A tyrosine sits on a strand of this diguanylate cyclase from Xanthomonadaceae, in a site where aromatic and charged side chains lie side by side. Here a nanobody aimed at that site is changed step by step. All structures and binding effects below are computed, and none is measured.

Target: MIFEQARELAMLRSLRELQDVAEARRHADESENRMRHLAEQASRDALTGVFNRHQLGTALAHEFELATRQAWPLSIAFIDLDDFKRVNDAHGHLVGDEVLRNFAQTLQRMVRTSDLVARYGGEEFLVILPNTTAEAALMVIERILAETARTPMAQLPGGPLHITFSAGLATHGGGDRQFESIEHLLQAADTTLYRSKHRGRNRVTAYDATEVPAQPTPRAH

Starting nanobody: QVQLQESGGGLVQAGGSLKLSCTASGLVFSLYSMGWFRQIARKKREFVASINSVDGTTNYLDSVKGRFIISRDDAKNTLYLQMNSLKPEDTAVYYCAASFFPRGGPFESRIDYWGQGTQVTVSS

This is the structural model for those sequences.
Amino acid sequence: MIFEQARELAMLRSLRELQDVAEARRHADESENRMRHLAEQASRDALTGVFNRHQLGTALAHEFELATRQAWPLSIAFIDLDDFKRVNDAHGHLVGDEVLRNFAQTLQRMVRTSDLVARYGGEEFLVILPNTTAEAALMVIERILAETARTPMAQLPGGPLHITFSAGLATHGGGDRQFESIEHLLQAADTTLYRSKHRGRNRVTAYDATEVPAQPTPRAH
Amino acid sequence: QVQLQESGGGLVQAGGSLKLSCTASGLVFSLYSMGWFRQIARKKREFVASINSVDGTTNYLDSVKGRFIISRDDAKNTLYLQMNSLKPEDTAVYYCAASFFPRGGPFESRIDYWGQGTQVTVSS
């Protein structure tokens, strides 16, 4: 009788301890899941799943420092979808969102694991190509240009919707221009993107420091 | 988690001075153009001043030019607003704002982060 009661009490105590461990683990798992979701919201664009502007800044700072230390080239491509406002105006924002998702997926699929894709805003994207020369980066972006043109970005009742993009490419190091800062590298890519748009869109232009901007031609009579 | 924390607000007599600070965490501060907005009760937030991340170019609301000085210390991740010759109409909640590389547009066209605000009250 006393022995049986002592054994029963020991068993109940062990069951309570197991319940306490299980509950603690469940709470820890729930907390870890919440932390992971918050970290993803802090780093990813909600529509496209690529990096957001915050993570873009962090990643670019890291890659710029690494490229400088390792003395290897770092290429970036600043990208704008061509005529994206027209897509939204003609087909509505749900179709525009589908285009953005599919374009982002195309970018992600066509770059290496070490490359980074971010949504800068609206229809604007940036691709970071670590340890990649200007020539190699140009080849990568040219392939993405061709694939984007042939891949439907949305399905409409009247058929597939296609879109093109313009890109500006700038490279730090590796026998190319050394930039003083990430900000100057970004500005070079952005200025070069403007040149792609001015030259007719649906293209990538590589930064060339020797290029002089065209000045307005005086009006001829 | 990005946070912008304002400090330095308070009550001051007309003609007096205050220096606002905004300490940023969770971002690469040097990549952000920084600025100040203010909100007077029942009005939209109003641009006050900005300082560009690339070249340090400053811009000011016309009514504060010559009285307010924006500056930044990237080593301390801190933005400042020195406010001199304060007037009762400067009374507002002042907000710190950050904008990542605002491509060719004005600072106020694309704000990524806002602070929680600090009250500035100028008594007549």

Numbering runs sequentially along each chain, with no antibody scheme. At the start, the binder's CDR3 loop places Phe100, Phe101 and Arg103 against that tyrosine, target Tyr120, while CDR1 and CDR2 rest on nearby helices. Each variant is compared with the parent, the best design so far.

## Gly105Thr

Does Gly105Thr leave affinity intact?

Prediction: Yes, it is about the same. Neither glycine nor threonine makes a lasting target contact from this CDR3 position. The parent keeps glycine.

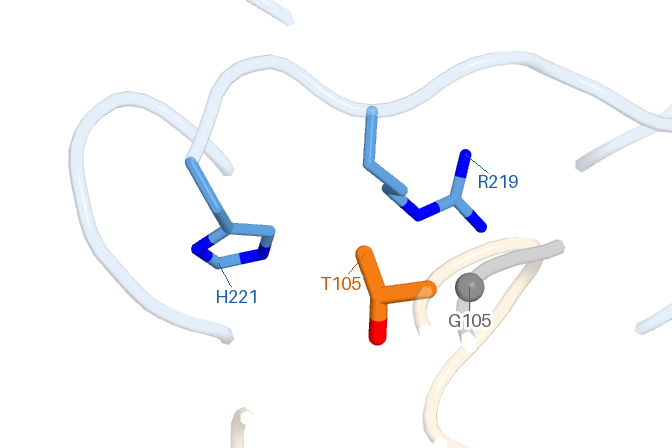
Gly105Thr near target Arg219 and His221, with the old residue gray, the new one orange and the target's residues blue. Dashes in these pictures mark polar contacts in a single prediction; the description keeps to bonds found in a majority of the models.

## Ser99Asn

Does the Ser99Asn variant outperform the parent at binding?

Prediction: Yes, it does. Neither residue steadily touches the target from this spot in CDR3, so contacts do not explain the gain. Asn99 is carried forward.

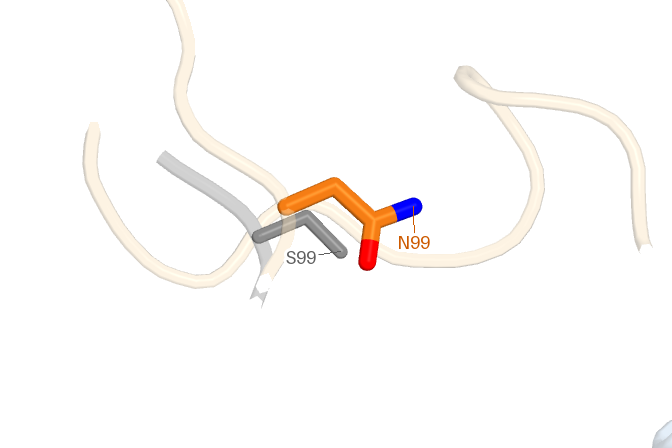
Ser99Asn, with no target residue close enough to draw.

## Val54Asn/Arg103Ala

If Val54Asn/Arg103Ala were the only difference from the parent, would binding remain the same?

Prediction: No, it would fall sharply. In the parent, Arg103 lies against target Phe78 and Tyr120 and forms salt bridges with Asp80, Glu124 and Asp190, while CDR2's Val54 only grazes a helix. The variant cannot be placed reliably. Losing the arginine's charge is a likely cause, though the changes are not separated.

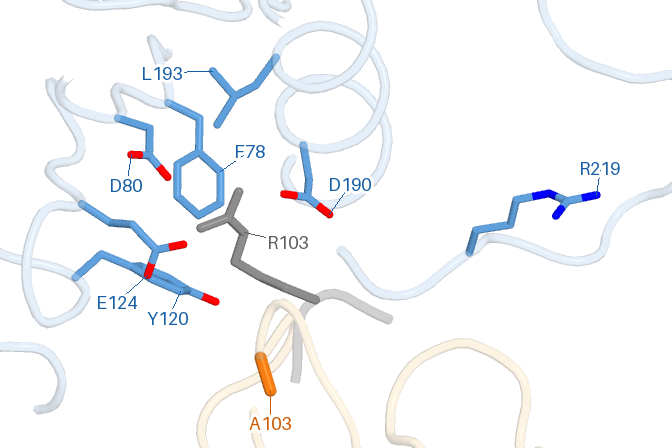
Arg103Ala among target Phe78, Asp80, Tyr120, Glu124 and Asp190.

## Gly104Pro

Does affinity survive Gly104Pro?

Prediction: No, it drops steeply. The binder's Gly104 only brushes target Pro216, yet with proline no dependable binding pose emerges. Proline's rigid backbone may prevent the loop shape that positions neighbouring Arg103.

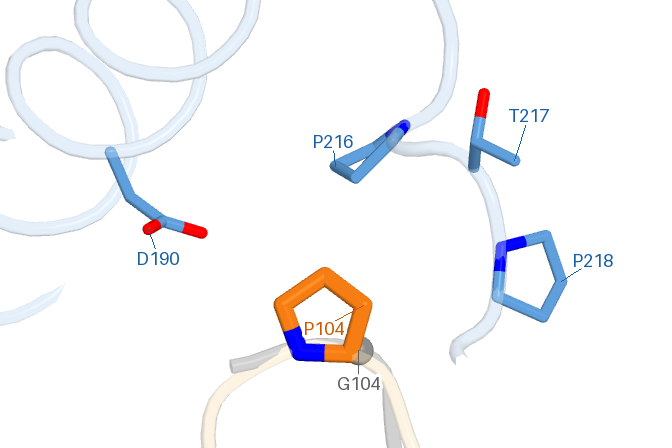
Gly104Pro near target Asp190, Pro216, Thr217 and Pro218.

## Gly105Thr/Ser109Tyr

Does Gly105Thr/Ser109Tyr bind better than the parent?

Prediction: Yes, it does. Both CDR3 positions previously lacked steady contacts. Now Thr105 rests against target Arg219, and Tyr109 packs against and hydrogen-bonds to target His221. The binder's Arg103 also gains a backbone hydrogen bond to Arg219. Threonine alone was neutral earlier, which suggests that the tyrosine or the combination matters. Both changes are kept.

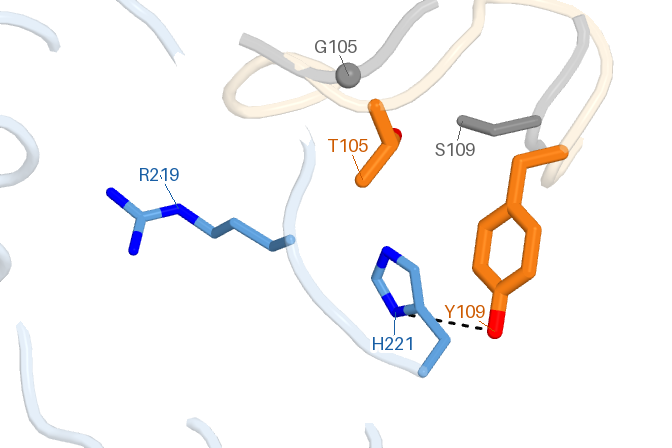
Gly105Thr/Ser109Tyr beside target Arg219 and His221.

## Tyr109Phe/Tyr113His

With Tyr109Phe/Tyr113His as the only difference, would binding stay the same?

Prediction: No, it would decrease greatly. Phe109 lacks the hydroxyl and loses hold of target His221. Further along CDR3, His113 only skims target His54, where tyrosine made a hydrogen bond. The backbone bond from Arg103 to target Arg219 also goes. Either change could be responsible.

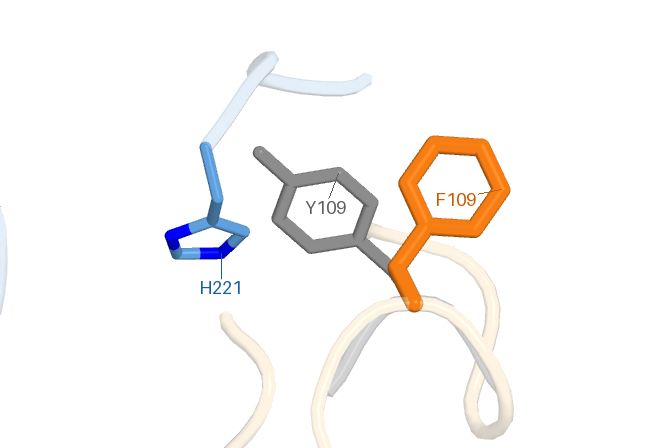
Tyr109Phe beside target His221.

## Ser30Glu/Arg103Gln

Does Ser30Glu/Arg103Gln leave affinity intact?

Prediction: No, it drops sharply, and the pose becomes uncertain. CDR1's Ser30 hydrogen-bonds to target Glu183, which a glutamate might repel, and neutral glutamine cannot replace Arg103's salt bridges. The share of each change is unknown.

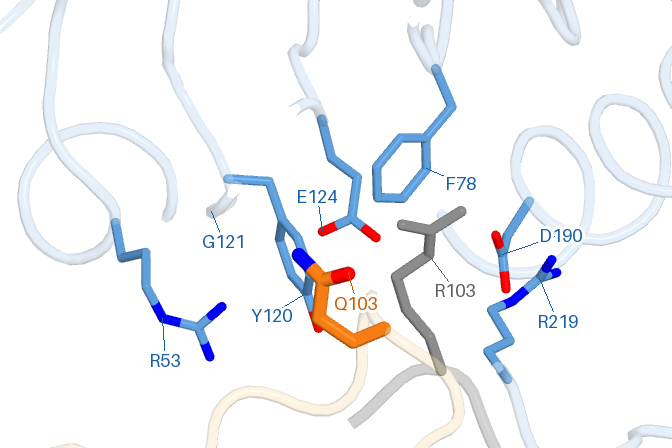
Arg103Gln, with the variant laid onto the parent's pose, near target Phe78, Tyr120, Glu124 and Asp190.

## Arg103Trp

Does the Arg103Trp variant outperform the parent?

Prediction: No, it underperforms badly and has no reliable placement. Tryptophan might seem suited to target Phe78 and Tyr120, but it is bulky and offers no charge to the acids around them, which probably matters more.

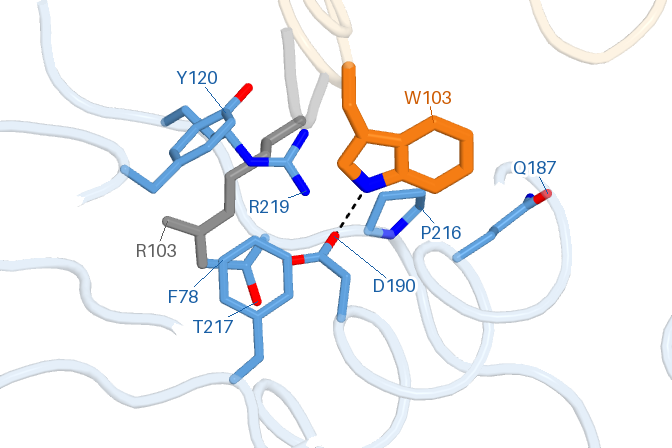
Arg103Trp near target Phe78, Tyr120, Gln187 and Asp190.

## Asp112Asn

If only Asp112Asn were changed, would binding remain the same?

Prediction: No, it would be much weaker. CDR3's Asp112 forms a salt bridge with target Arg53, whereas asparagine makes only glancing contact. The two side chains are similar in size, which points to the missing charge.

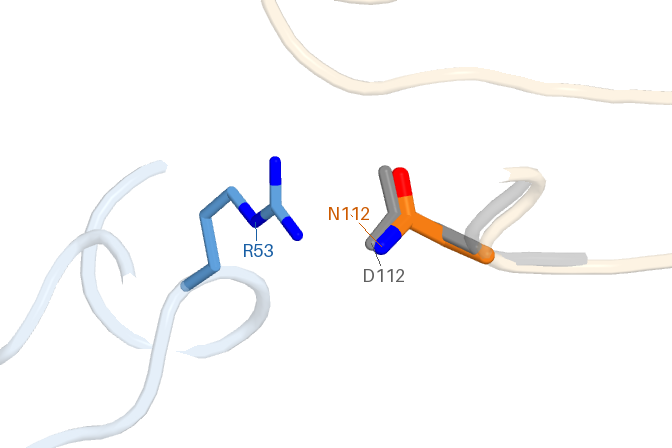
Asp112Asn beside target Arg53.

## Tyr113Asp

Does Tyr113Asp preserve affinity?

Prediction: No, affinity drops. Aspartate still hydrogen-bonds to target His54, and the binder's Val2 and Phe101 gain packing on His54 and Tyr120 respectively, but Arg103 loses its backbone bond to target Arg219. A hydrogen bond at 113 seems insufficient, and the tyrosine ring may also help position the loop.

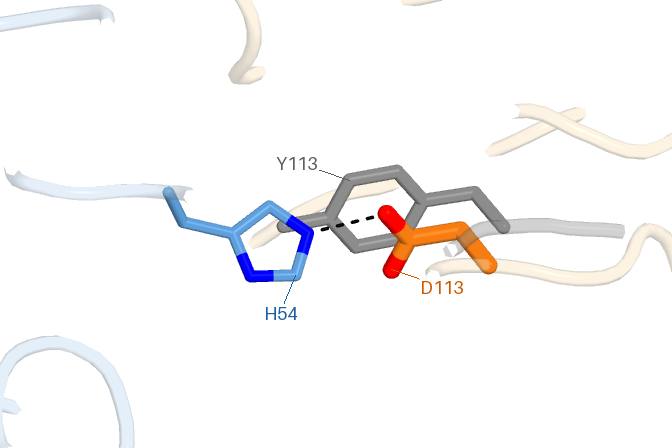
Tyr113Asp beside target His54.

## Arg103His

Does Arg103His beat the parent at binding?

Prediction: No, it does far worse, with no trustworthy pose. Histidine is shorter than arginine and mostly uncharged at neutral pH, so it probably cannot bridge target Asp80, Glu124 and Asp190.

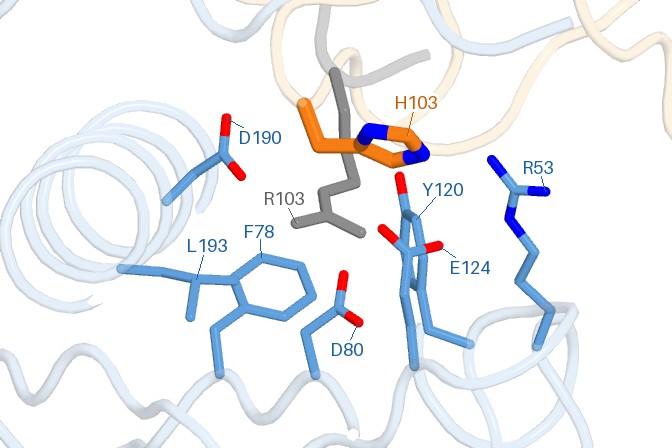
Arg103His among target Phe78, Asp80, Tyr120, Glu124 and Asp190.

## Arg103Ile

Would binding be unchanged if Arg103Ile were the only difference?

Prediction: No, it would fall steeply. Where this variant sits is uncertain. A short, branched hydrocarbon would presumably leave the target's acids without the partner that arginine provides.

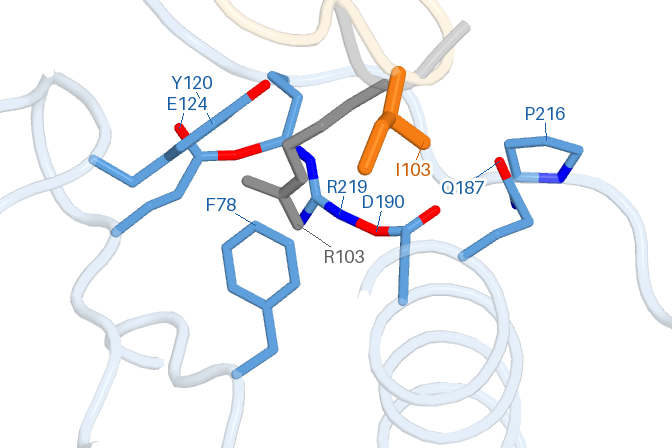
Arg103Ile near target Phe78, Tyr120, Glu124 and Asp190.

## Gly26Leu

Does Gly26Leu leave affinity intact?

Prediction: No, it declines. CDR1's Gly26 lightly touches target His54, while leucine finds no steady partner, although the binder's Phe101 gains packing on target Tyr120. These contacts do not clearly explain the loss.

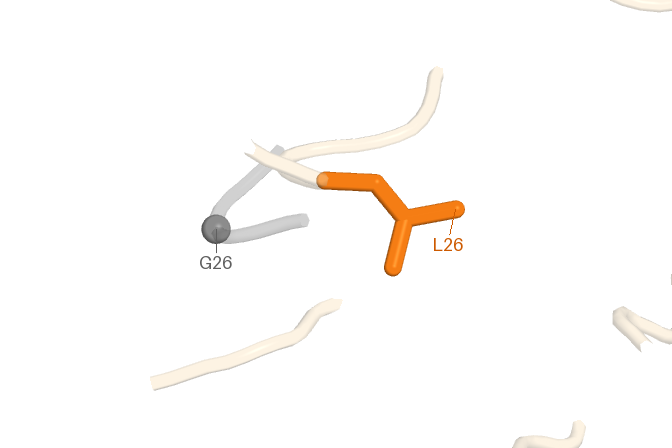
Gly26Leu, with the parent laid onto the new pose and no target residue close enough to draw.

## Arg103Lys

Does the Arg103Lys variant outperform the parent?

Prediction: No, it falls far short. Lysine keeps the packing on target Phe78 and Tyr120 and the salt bridges to Glu124 and Asp190, but loses Asp80 and Arg219. Charge alone appears insufficient: arginine's broad, flat guanidinium group can reach more partners than lysine's amine.

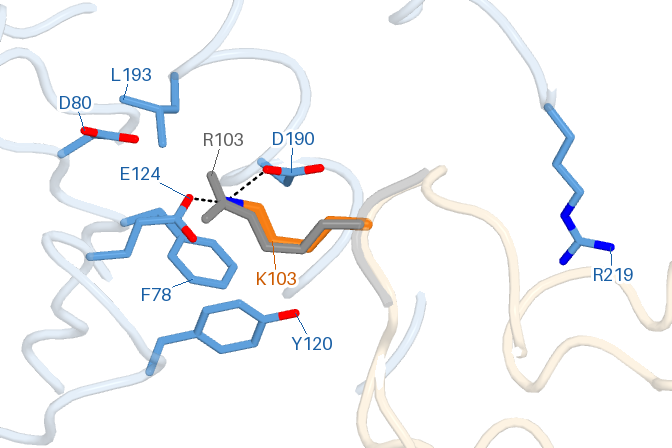
Arg103Lys among target Asp80, Tyr120, Glu124, Asp190 and Arg219.

## Ser53Thr

If Ser53Thr were the only difference, would binding remain the same?

Prediction: No, it would increase. Like serine, threonine at this CDR2 position just grazes target Glu183, but neighbouring Val54 now settles against target Glu183, His184 and Gln187. The added methyl may steady the loop against that helix. Thr53 joins the parent.

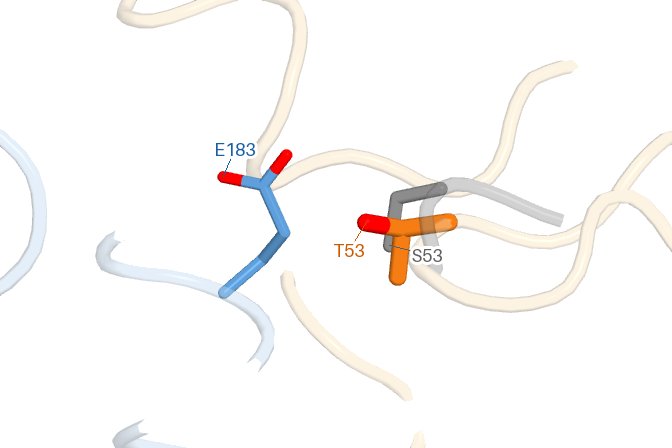
Ser53Thr beside target Glu183.

## Arg103His with Thr53 in place

Does Arg103His leave this new parent's affinity intact?

Prediction: No, it again drops sharply. The parent's arginine still bridges the target's acids, and the histidine variant cannot be placed with confidence. The CDR2 change apparently does not compensate.

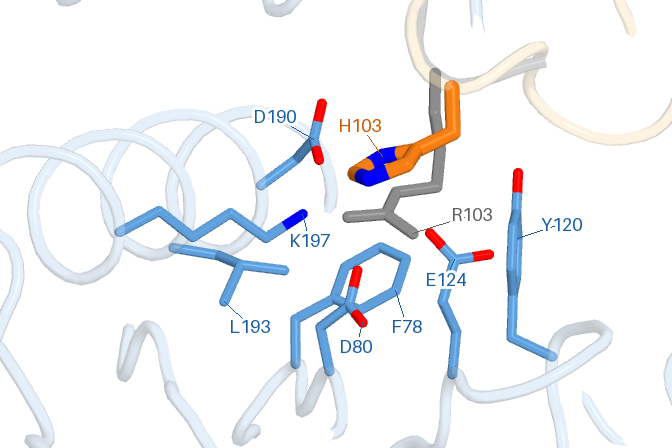
Arg103His near target Phe78, Asp80, Tyr120, Glu124, Asp190 and Lys197.

## What this target wants

The best design carries Ser53Thr/Ser99Asn/Gly105Thr/Ser109Tyr. It is predicted to bind far better than the start, with a confidently modelled interface.

Final nanobody: QVQLQESGGGLVQAGGSLKLSCTASGLVFSLYSMGWFRQIARKKREFVASINTVDGTTNYLDSVKGRFIISRDDAKNTLYLQMNSLKPEDTAVYYCAANFFPRGTPFEYRIDYWGQGTQVTVSS

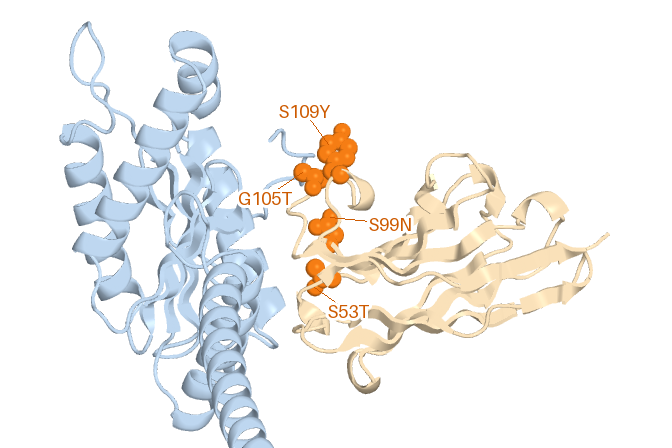
The final complex, with the target pale blue, the binder pale orange and side chains that differ from the start as orange spheres.

Above all, the predictions favor arginine at binder position 103, lying against target Phe78 and Tyr120 while pairing with Asp80, Glu124 and Asp190. They also favor a negative charge at 112, facing target Arg53. The binder's Phe100, Phe101, Val28 and Leu31 supply hydrophobic packing, though no variant tests them.

Around that core, the models prefer tyrosine at 113 for target His54, and Thr105 together with Tyr109 for the target loop bearing Arg219 and His221. Thr53 and Asn99 also help, seemingly indirectly.

The predictions argue against replacing Arg103, even with lysine, and against neutralizing Asp112, putting proline at 104 or putting leucine at 26. As those two glycines suggest, a residue that hardly meets the target is not necessarily free to change.